# Reading a minibinder interface, side chain by side chain

Our starting design is a helical minibinder of 72 residues, set against the strands and loops of an IPT/TIG domain-containing protein from Gemmatimonadota.

Target sequence: MRRLGVLLLIGVLGACSDEGPVAGAGTLTATLTSPAGAEGAAVLTLFGDGLGAITAVGETEVHARTGDSSTRVVLVHPTGGSLSFAVAVADTTSPPTWVLEDVAGPDDVLRGDLSGYGVEFAR

Starting binder: NDNMVKKIKSMSKEDFQELLDLFKMYFKGKVSDDELKERLRDDEGFAEEDVENFTWSVIHQFFVEYRRRKRQ

Modelled complex:
Amino acid sequence: MRRLGVLLLIGVLGACSDEGPVAGAGTLTATLTSPAGAEGAAVLTLFGDGLGAITAVGETEVHARTGDSSTRVVLVHPTGGSLSFAVAVADTTSPPTWVLEDVAGPDDVLRGDLSGYGVEFAR
Amino acid sequence: NDNMVKKIKSMSKEDFQELLDLFKMYFKGKVSDDELKERLRDDEGFAEEDVENFTWSVIHQFFVEYRRRKRQ
Repeated sequence: MRRLGVLLLIGVLGACSDEGPVAGAGTLTATLTSPAGAEGAAVLTLFGDGLGAITAVGETEVHARTGDSSTRVVLVHPTGGSLSFAVAVADTTSPPTWVLEDVAGPDDVLRGDLSGYGVEFAR
Repeated sequence: NDNMVKKIKSMSKEDFQELLDLFKMYFKGKVSDDELKERLRDDEGFAEEDVENFTWSVIHQFFVEYRRRKRQ
């Protein structure tokens, strides 16, 4: 009976699925990580193939301009808080890369040092 | 720079709203990069260096002031 050989092959293929989430199009939530905790505004650039719609998350107001090789994003929090937005991507296992260009605190003063800042992406 | 920030802070409510509407059209893709730069320079009077080299600094400082005005 050839079915015992087929079952063994299926078992081996199933056991090789250790990598976690499935690749594919979807939406990621991006959040600015701030050592100060709360911010007022930011500008960043996203890089990646197949970047799509940029949409608001929570209280963060978002504006974006899609270019040929990058998407520029402005974030504004009306009262000061966590800066977040959603981005459509071609592959949720391959988040965009980013450059954080400017941040202003809740007091509308530009941050002079962006070390310790970053952007985290989550499904 | 200081001149860009002072210009933005001194804008009348009407002029500020017109610039906000321009940026909204730009984000919607109704205004090209070149047209945005031309209008910032020629209609709004931003310095050529700021427009050509630091367009997104202009946008950022504008939205910082937008945030400040909304809190008042």

The structures and binding effects we will discuss all come from computation, not from experiment.

The binder's helix 5 lies along the target, presenting Trp56, His60 and Phe63 to strand residues that include Val43, Val74 and Val76. Farther along, its Arg67 and Arg71 form salt bridges with the target's Asp108. Helix 2 supplies Tyr26 and Phe27, while the binder's Val31 and Asp33 join Tyr26 around the target's Arg65.

Each mutant is made from the best design so far, the incumbent, and compared with it. Substitutions always refer to the binder.

## 1. F27S

F27S, in helix 2, is predicted to weaken binding greatly. The phenylalanine rests against the target's His63 and Ala64, whereas serine keeps only Ala64. A small polar side chain probably leaves bare the surface that the ring covered.

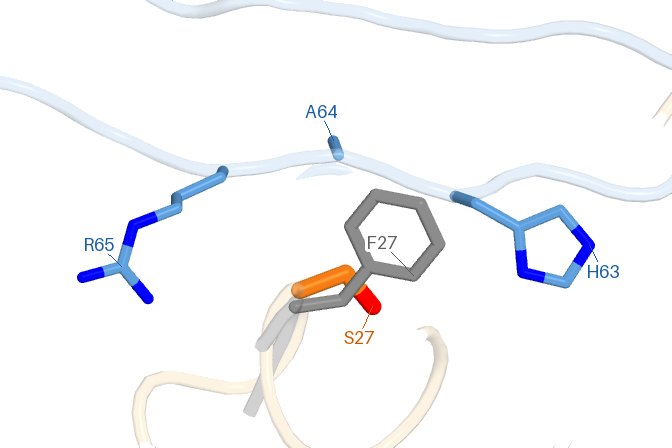
F27S beside the target's His63, Ala64 and Arg65, with the old side chain gray, the new one orange and target residues blue. Throughout, dashed lines are the polar contacts of just the one model drawn; the text counts only contacts that most of the models share.

## 2. F27Y/F63W

With F27Y/F63W, the modelled interface deteriorates sharply. Tyr27 keeps the old contacts and adds the target's Arg65. On helix 5, however, Trp63 loses the target's Val76, and the binder's Trp56 loses Val74. The larger rings may fit poorly over these valines, though we cannot blame either substitution separately.

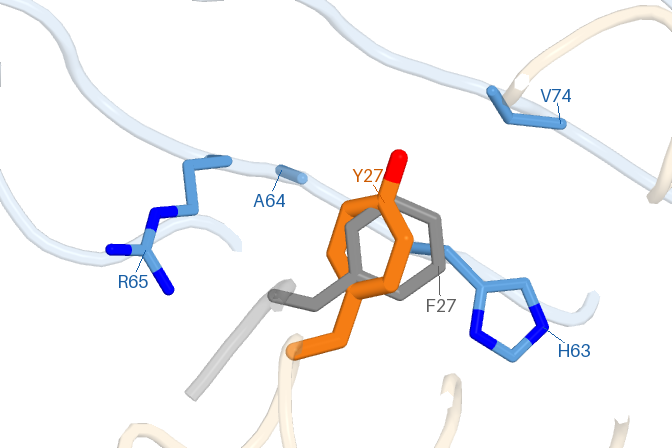
F27Y with the target's His63, Ala64, Arg65 and Val74.

## 3. F63Y

F63Y is predicted to impair binding. Like phenylalanine, tyrosine touches the target's His63, Val74 and Val76. Nearby, the target's Arg65 gains contact with the binder's Phe27 and loses it with Trp56. The added hydroxyl may carry a cost in this setting, but the contacts offer no clear explanation.

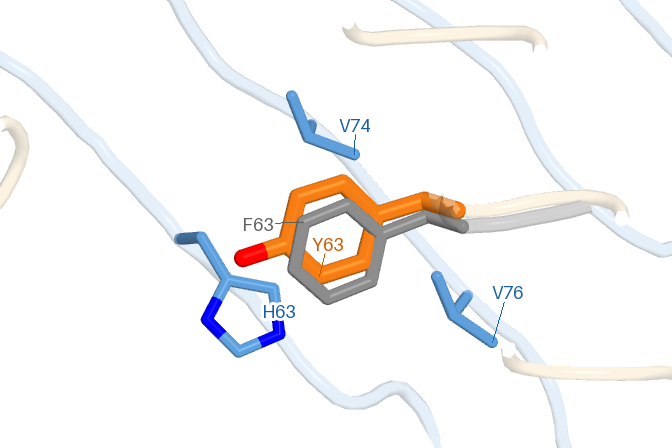
F63Y with the target's His63, Val74 and Val76.

## 4. G29D

The loop mutant G29D is predicted to bind worse. Glycine only grazes the target's Arg65, while aspartate forms a salt bridge with it, so the new contact does not explain the result. Perhaps the loop needs glycine's backbone freedom, or a further acid adds little when the binder's Asp33 already pairs with that arginine.

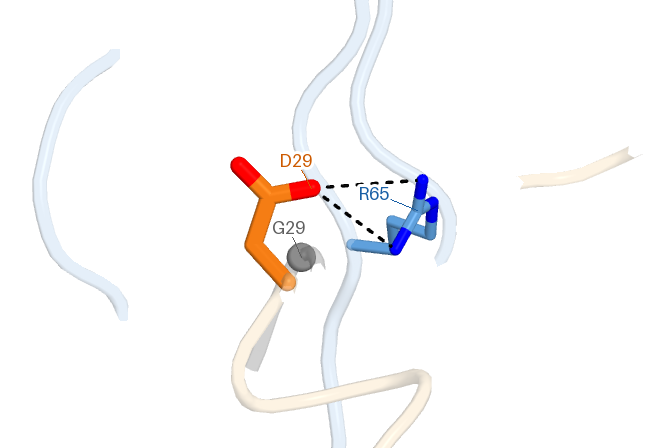
G29D and the target's Arg65.

## 5. Y26F/R67L

Y26F/R67L is predicted to diminish binding severely. Phe26 preserves the tyrosine's contacts with the target's Arg65. On helix 5, Arg67 hydrogen-bonds to the backbone of the target's Gly40, His77 and Pro106 and pairs with Asp108, while leucine merely lies against Val76 and Pro78. Losing that polar network is the likelier cause, although both substitutions arrive together.

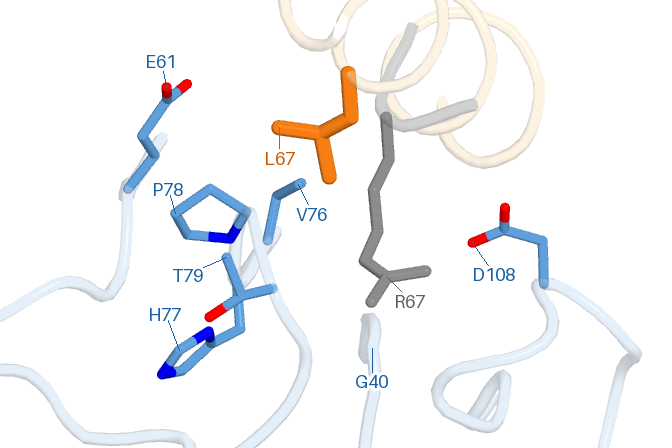
R67L among the target's Gly40, Glu61, Val76, His77, Pro78, Thr79 and Asp108.

## 6. Y26F/W56Y

For Y26F/W56Y, the prediction is much weaker binding. Position 26 again keeps its contacts. Trp56 spans the target's Arg65, Arg72 and Val74, but tyrosine retains only Arg72. The binder's Phe27 picks up Arg65 and Val74, apparently without making up for the broader tryptophan ring.

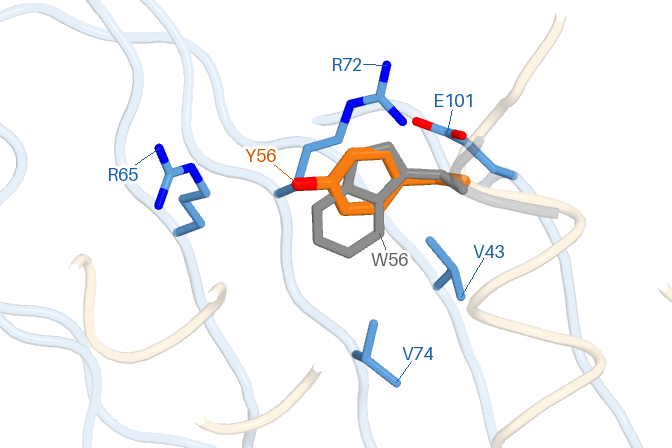
W56Y with the target's Val43, Arg65, Arg72, Val74 and Glu101.

## 7. H60F

H60F, on helix 5, is predicted to strengthen binding. Histidine touches the target's Val43, Asp102 and Val103, and phenylalanine extends that reach to Ala41, Ala42 and Leu110. This patch is mostly nonpolar, so a fully hydrophobic ring plausibly covers it better.

Elsewhere, the binder's Arg68 gains a hydrogen bond to the backbone of the target's Asp108, while its Tyr66 loses one to the target's Glu61. This mutant becomes the incumbent, and Phe60 is carried forward.

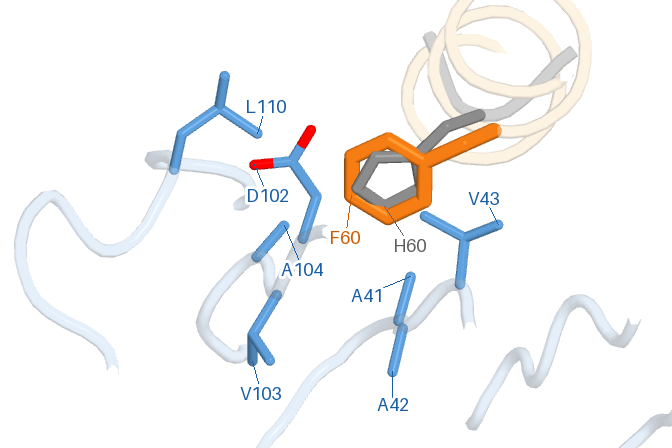
H60F among the target's Ala41, Ala42, Val43, Asp102, Val103, Ala104 and Leu110.

## 8. Y26F

Y26F alone leaves predicted binding essentially unchanged. The hydrogen bond to the target's Arg65 involves backbone, and either ring can lie against the arginine, so the hydroxyl seems dispensable. Although the background now differs, this points toward R67L and W56Y as the damaging partners in mutants 5 and 6. The incumbent keeps Tyr26.

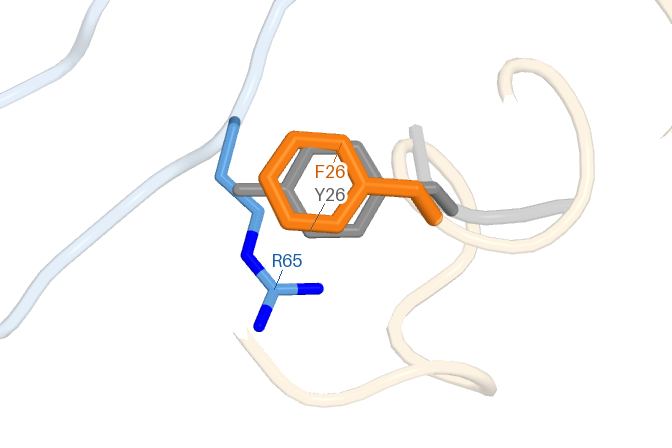
Y26F and the target's Arg65.

## 9. F54D/Q61H

With F54D/Q61H, the modelled interface improves. Loop position 54 has no persistent target contact before or after. On helix 5, Gln61 only brushes the target's Leu110, whereas histidine settles against it. The binder's Arg68 loses its contacts with the target's Asp108.

The ring may add useful packing, and aspartate may suit the loop better, but we cannot divide the credit. Both substitutions pass into the new incumbent.

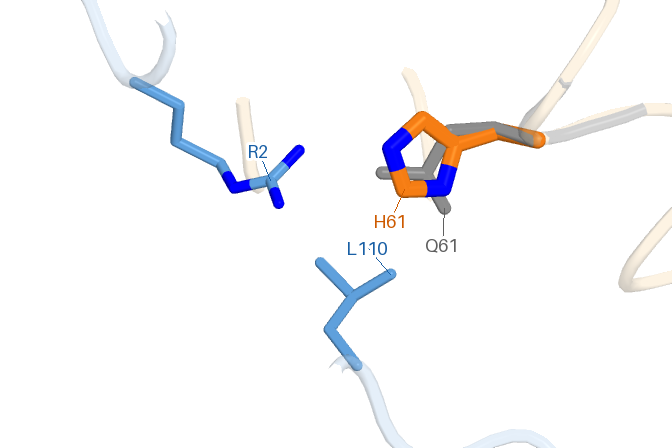
Q61H with the target's Arg2 and Leu110.

## 10. Y26H/Y66I

Y26H/Y66I is predicted to bind about as well as the incumbent. His26 keeps the old contacts with the target's Arg65 and adds a hydrogen bond, while the binder's Asp33 loses its salt bridge there. On helix 5, Ile66 gives up the tyrosine's faint contact with the target's Glu61. Gains and losses may cancel, and neither substitution is kept.

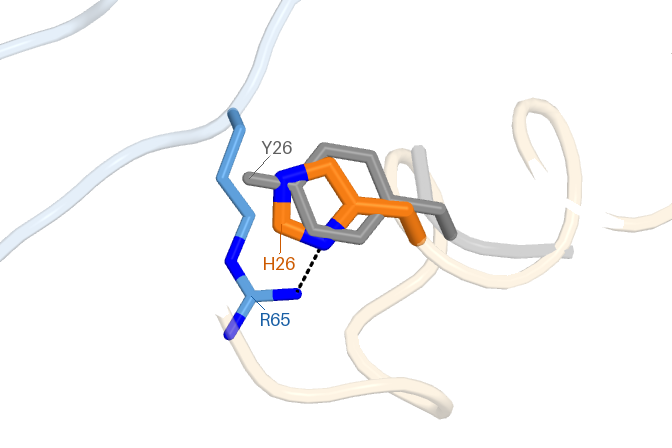
Y26H and the target's Arg65.

## 11. D54P/V64N

D54P/V64N is predicted to impair binding heavily. Pro54 just skims the target's Arg72. On helix 5, Asn64 keeps the valine's contact with the target's Asp108 and adds a hydrogen bond to its backbone, while the binder's Asp33 loses its salt bridge. These changes hardly explain so large a drop. Proline might constrain the loop, or asparagine might be costly to bury.

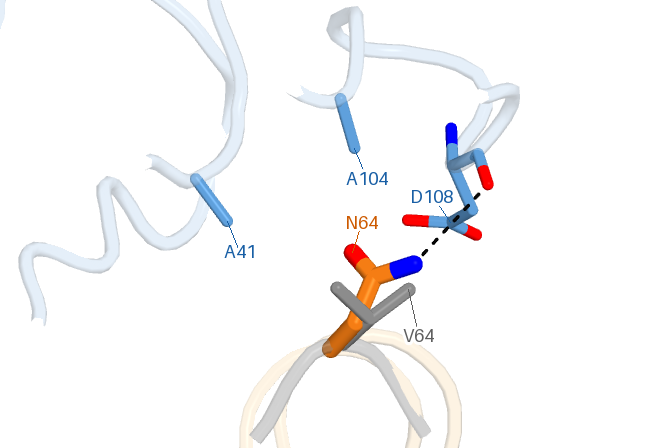
V64N with the target's Ala41, Ala104 and Asp108.

## 12. H61F/F63L

H61F/F63L is predicted to weaken binding. Phe61 touches the target's Leu110 as histidine does. Leu63 retains the target's His63 and Val74 but no longer reaches Val76, and the binder's Trp56 loses the target's Val43. Poorer coverage of the valines is a reasonable explanation, though Phe61 may contribute.

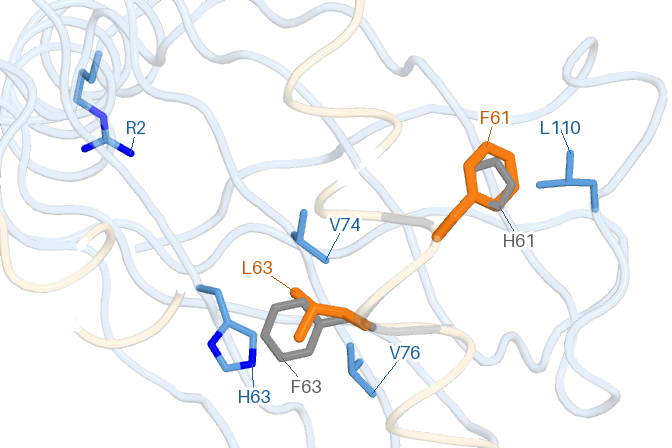
F63L and H61F with the target's Arg2, His63, Val74, Val76 and Leu110.

## 13. V31W/S57E

The modelled interface holds steady with V31W/S57E. Loop residue 31 bonds to the target's Arg65 through backbone, which tryptophan can do as well as valine. On helix 5, Ser57 has no lasting contact, and glutamate brings a like charge near the target's Asp102. Neither this nor the loss of the binder's Asp33 salt bridge shows a net cost. The incumbent stays.

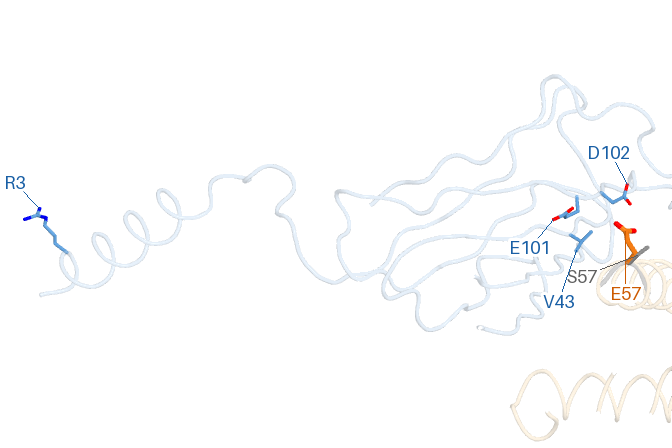
S57E with the target's Arg3, Val43, Glu101 and Asp102.

## 14. N1Q/Y26W

N1Q/Y26W is predicted to diminish binding. The binder's first residue stays clear of the target, and Trp26 preserves the tyrosine's contacts with the target's Arg65. No lost contact accounts for the decline. Since phenylalanine and histidine appear tolerated here, tryptophan may simply be too bulky, but it is not tested alone.

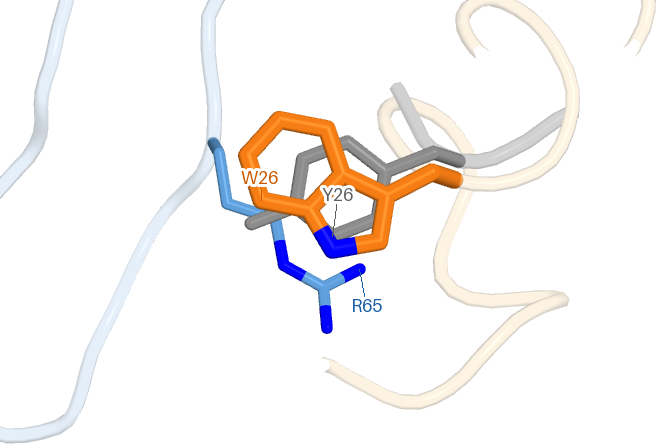
Y26W and the target's Arg65.

## 15. D54E/F60A

Under D54E/F60A, the modelled interface deteriorates badly. Neither acid at position 54 holds a target contact. Alanine, though, trades the broad coverage of Phe60 for glancing contact with the target's Val43 and Asp102, and the binder's Trp56 loses the target's Arg65 and Val74. Together with H60F, this suggests that the patch needs a large hydrophobic side chain.

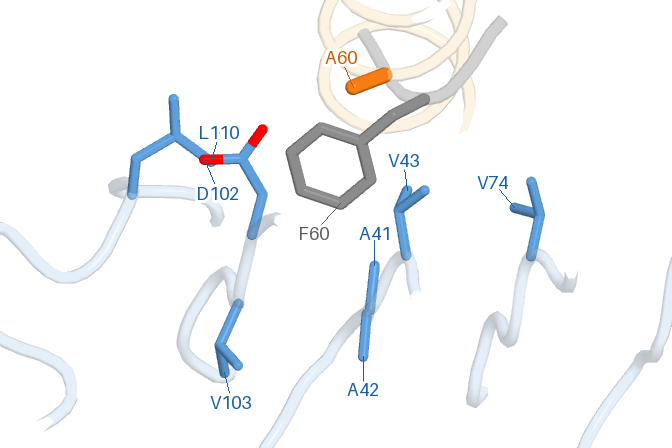
F60A among the target's Ala41, Ala42, Val43, Val74, Asp102, Val103 and Leu110.

## 16. F63Y/R68K

F63Y/R68K makes no appreciable difference to predicted binding and is not kept. Tyr63 again preserves contact with the target's His63, Val74 and Val76, and Lys68, like arginine, only grazes the target's Asp108. Recall that F63Y alone was unfavorable in the starting design. The newer background or the lysine may offset its cost, but the contacts do not say which.

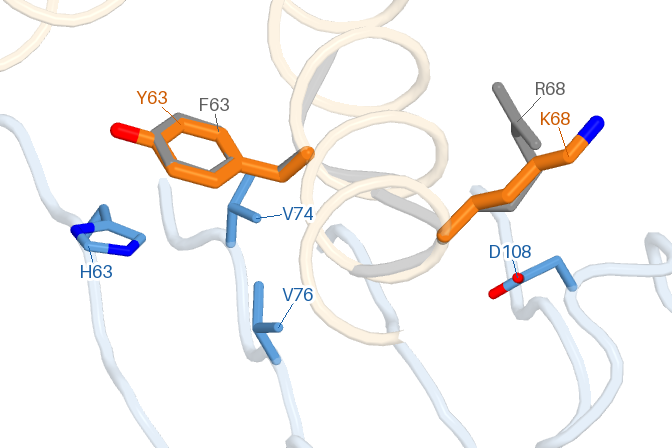
F63Y and R68K with the target's His63, Val74, Val76 and Asp108.

## 17. W56Y

W56Y by itself is predicted to bind worse. In the incumbent, Trp56 touches the target's Val43, Ala64, Arg65, Arg72 and Val74. Tyrosine lets go of Ala64 and Arg65, although the binder's Phe27 picks up the latter. As in mutant 6, the smaller ring seems unable to span this stretch of strands.

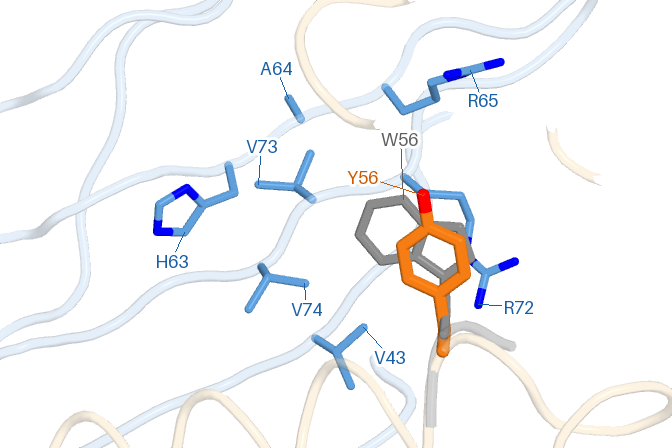
W56Y among the target's Val43, His63, Ala64, Arg65, Arg72, Val73 and Val74.

## 18. F27L/R71I

F27L/R71I is predicted to weaken binding drastically. Leu27 keeps the target's His63 and adds Ala64. On helix 5, Ile71 exchanges the salt bridge with the target's Asp108 for contact with Pro78. The binder's Arg67 also shifts its hydrogen bonding from the target's Gly40 to Pro78, and its Phe63 loses Val76. The missing charge may unsettle the helix, though losing the ring at 27 could matter too.

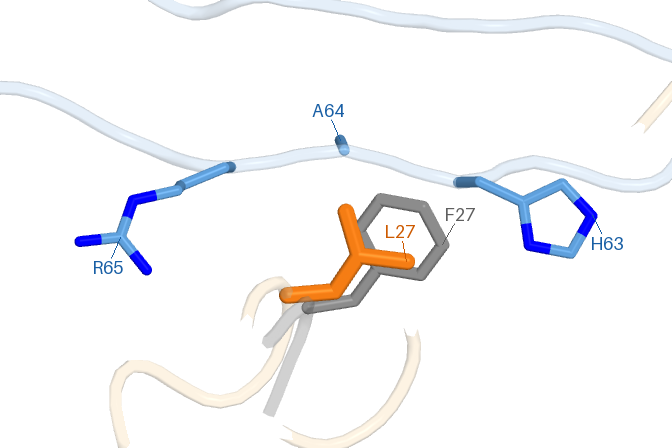
F27L with the target's His63, Ala64 and Arg65.

## What this target wants

The best design overall is mutant 9, which carries F54D/H60F/Q61H. It is predicted to bind far better than the start, and its interface is modelled with confidence.

Final binder: NDNMVKKIKSMSKEDFQELLDLFKMYFKGKVSDDELKERLRDDEGFAEEDVENDTWSVIFHFFVEYRRRKRQ

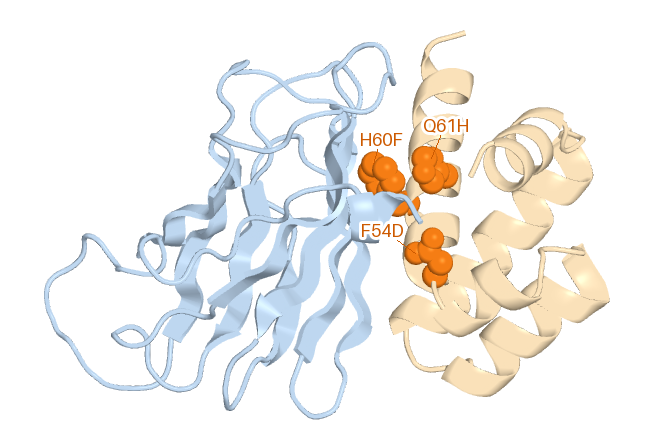
The final complex, with the target pale blue, the binder pale orange and side chains that differ from the start as orange spheres.

The predictions favor a row of aromatic side chains on helix 5: Trp56 spanning the strands, Phe60 covering the patch around the target's Val43 and Leu110, and Phe63 reaching both Val74 and Val76. Phe27 in helix 2 extends that coverage to the target's His63. Asp54 and His61 are favored as a pair.

At the other end of helix 5, the models prefer Arg67 and Arg71 beside the target's Asp108, with Arg67 also bonding to target backbone, though each is only replaced in a double mutant. Near the target's Arg65, binder positions 26 and 31 bond through backbone and allow more variety, with a single ring preferred at 26.

The predictions argue against shrinking the side chains at 27, 56 or 60, making the two arginines hydrophobic, or replacing Gly29 with aspartate. They also caution against trusting a new salt bridge or hydrogen bond on sight, since the clearest modelled gain from a single substitution comes with fuller coverage of nonpolar surface.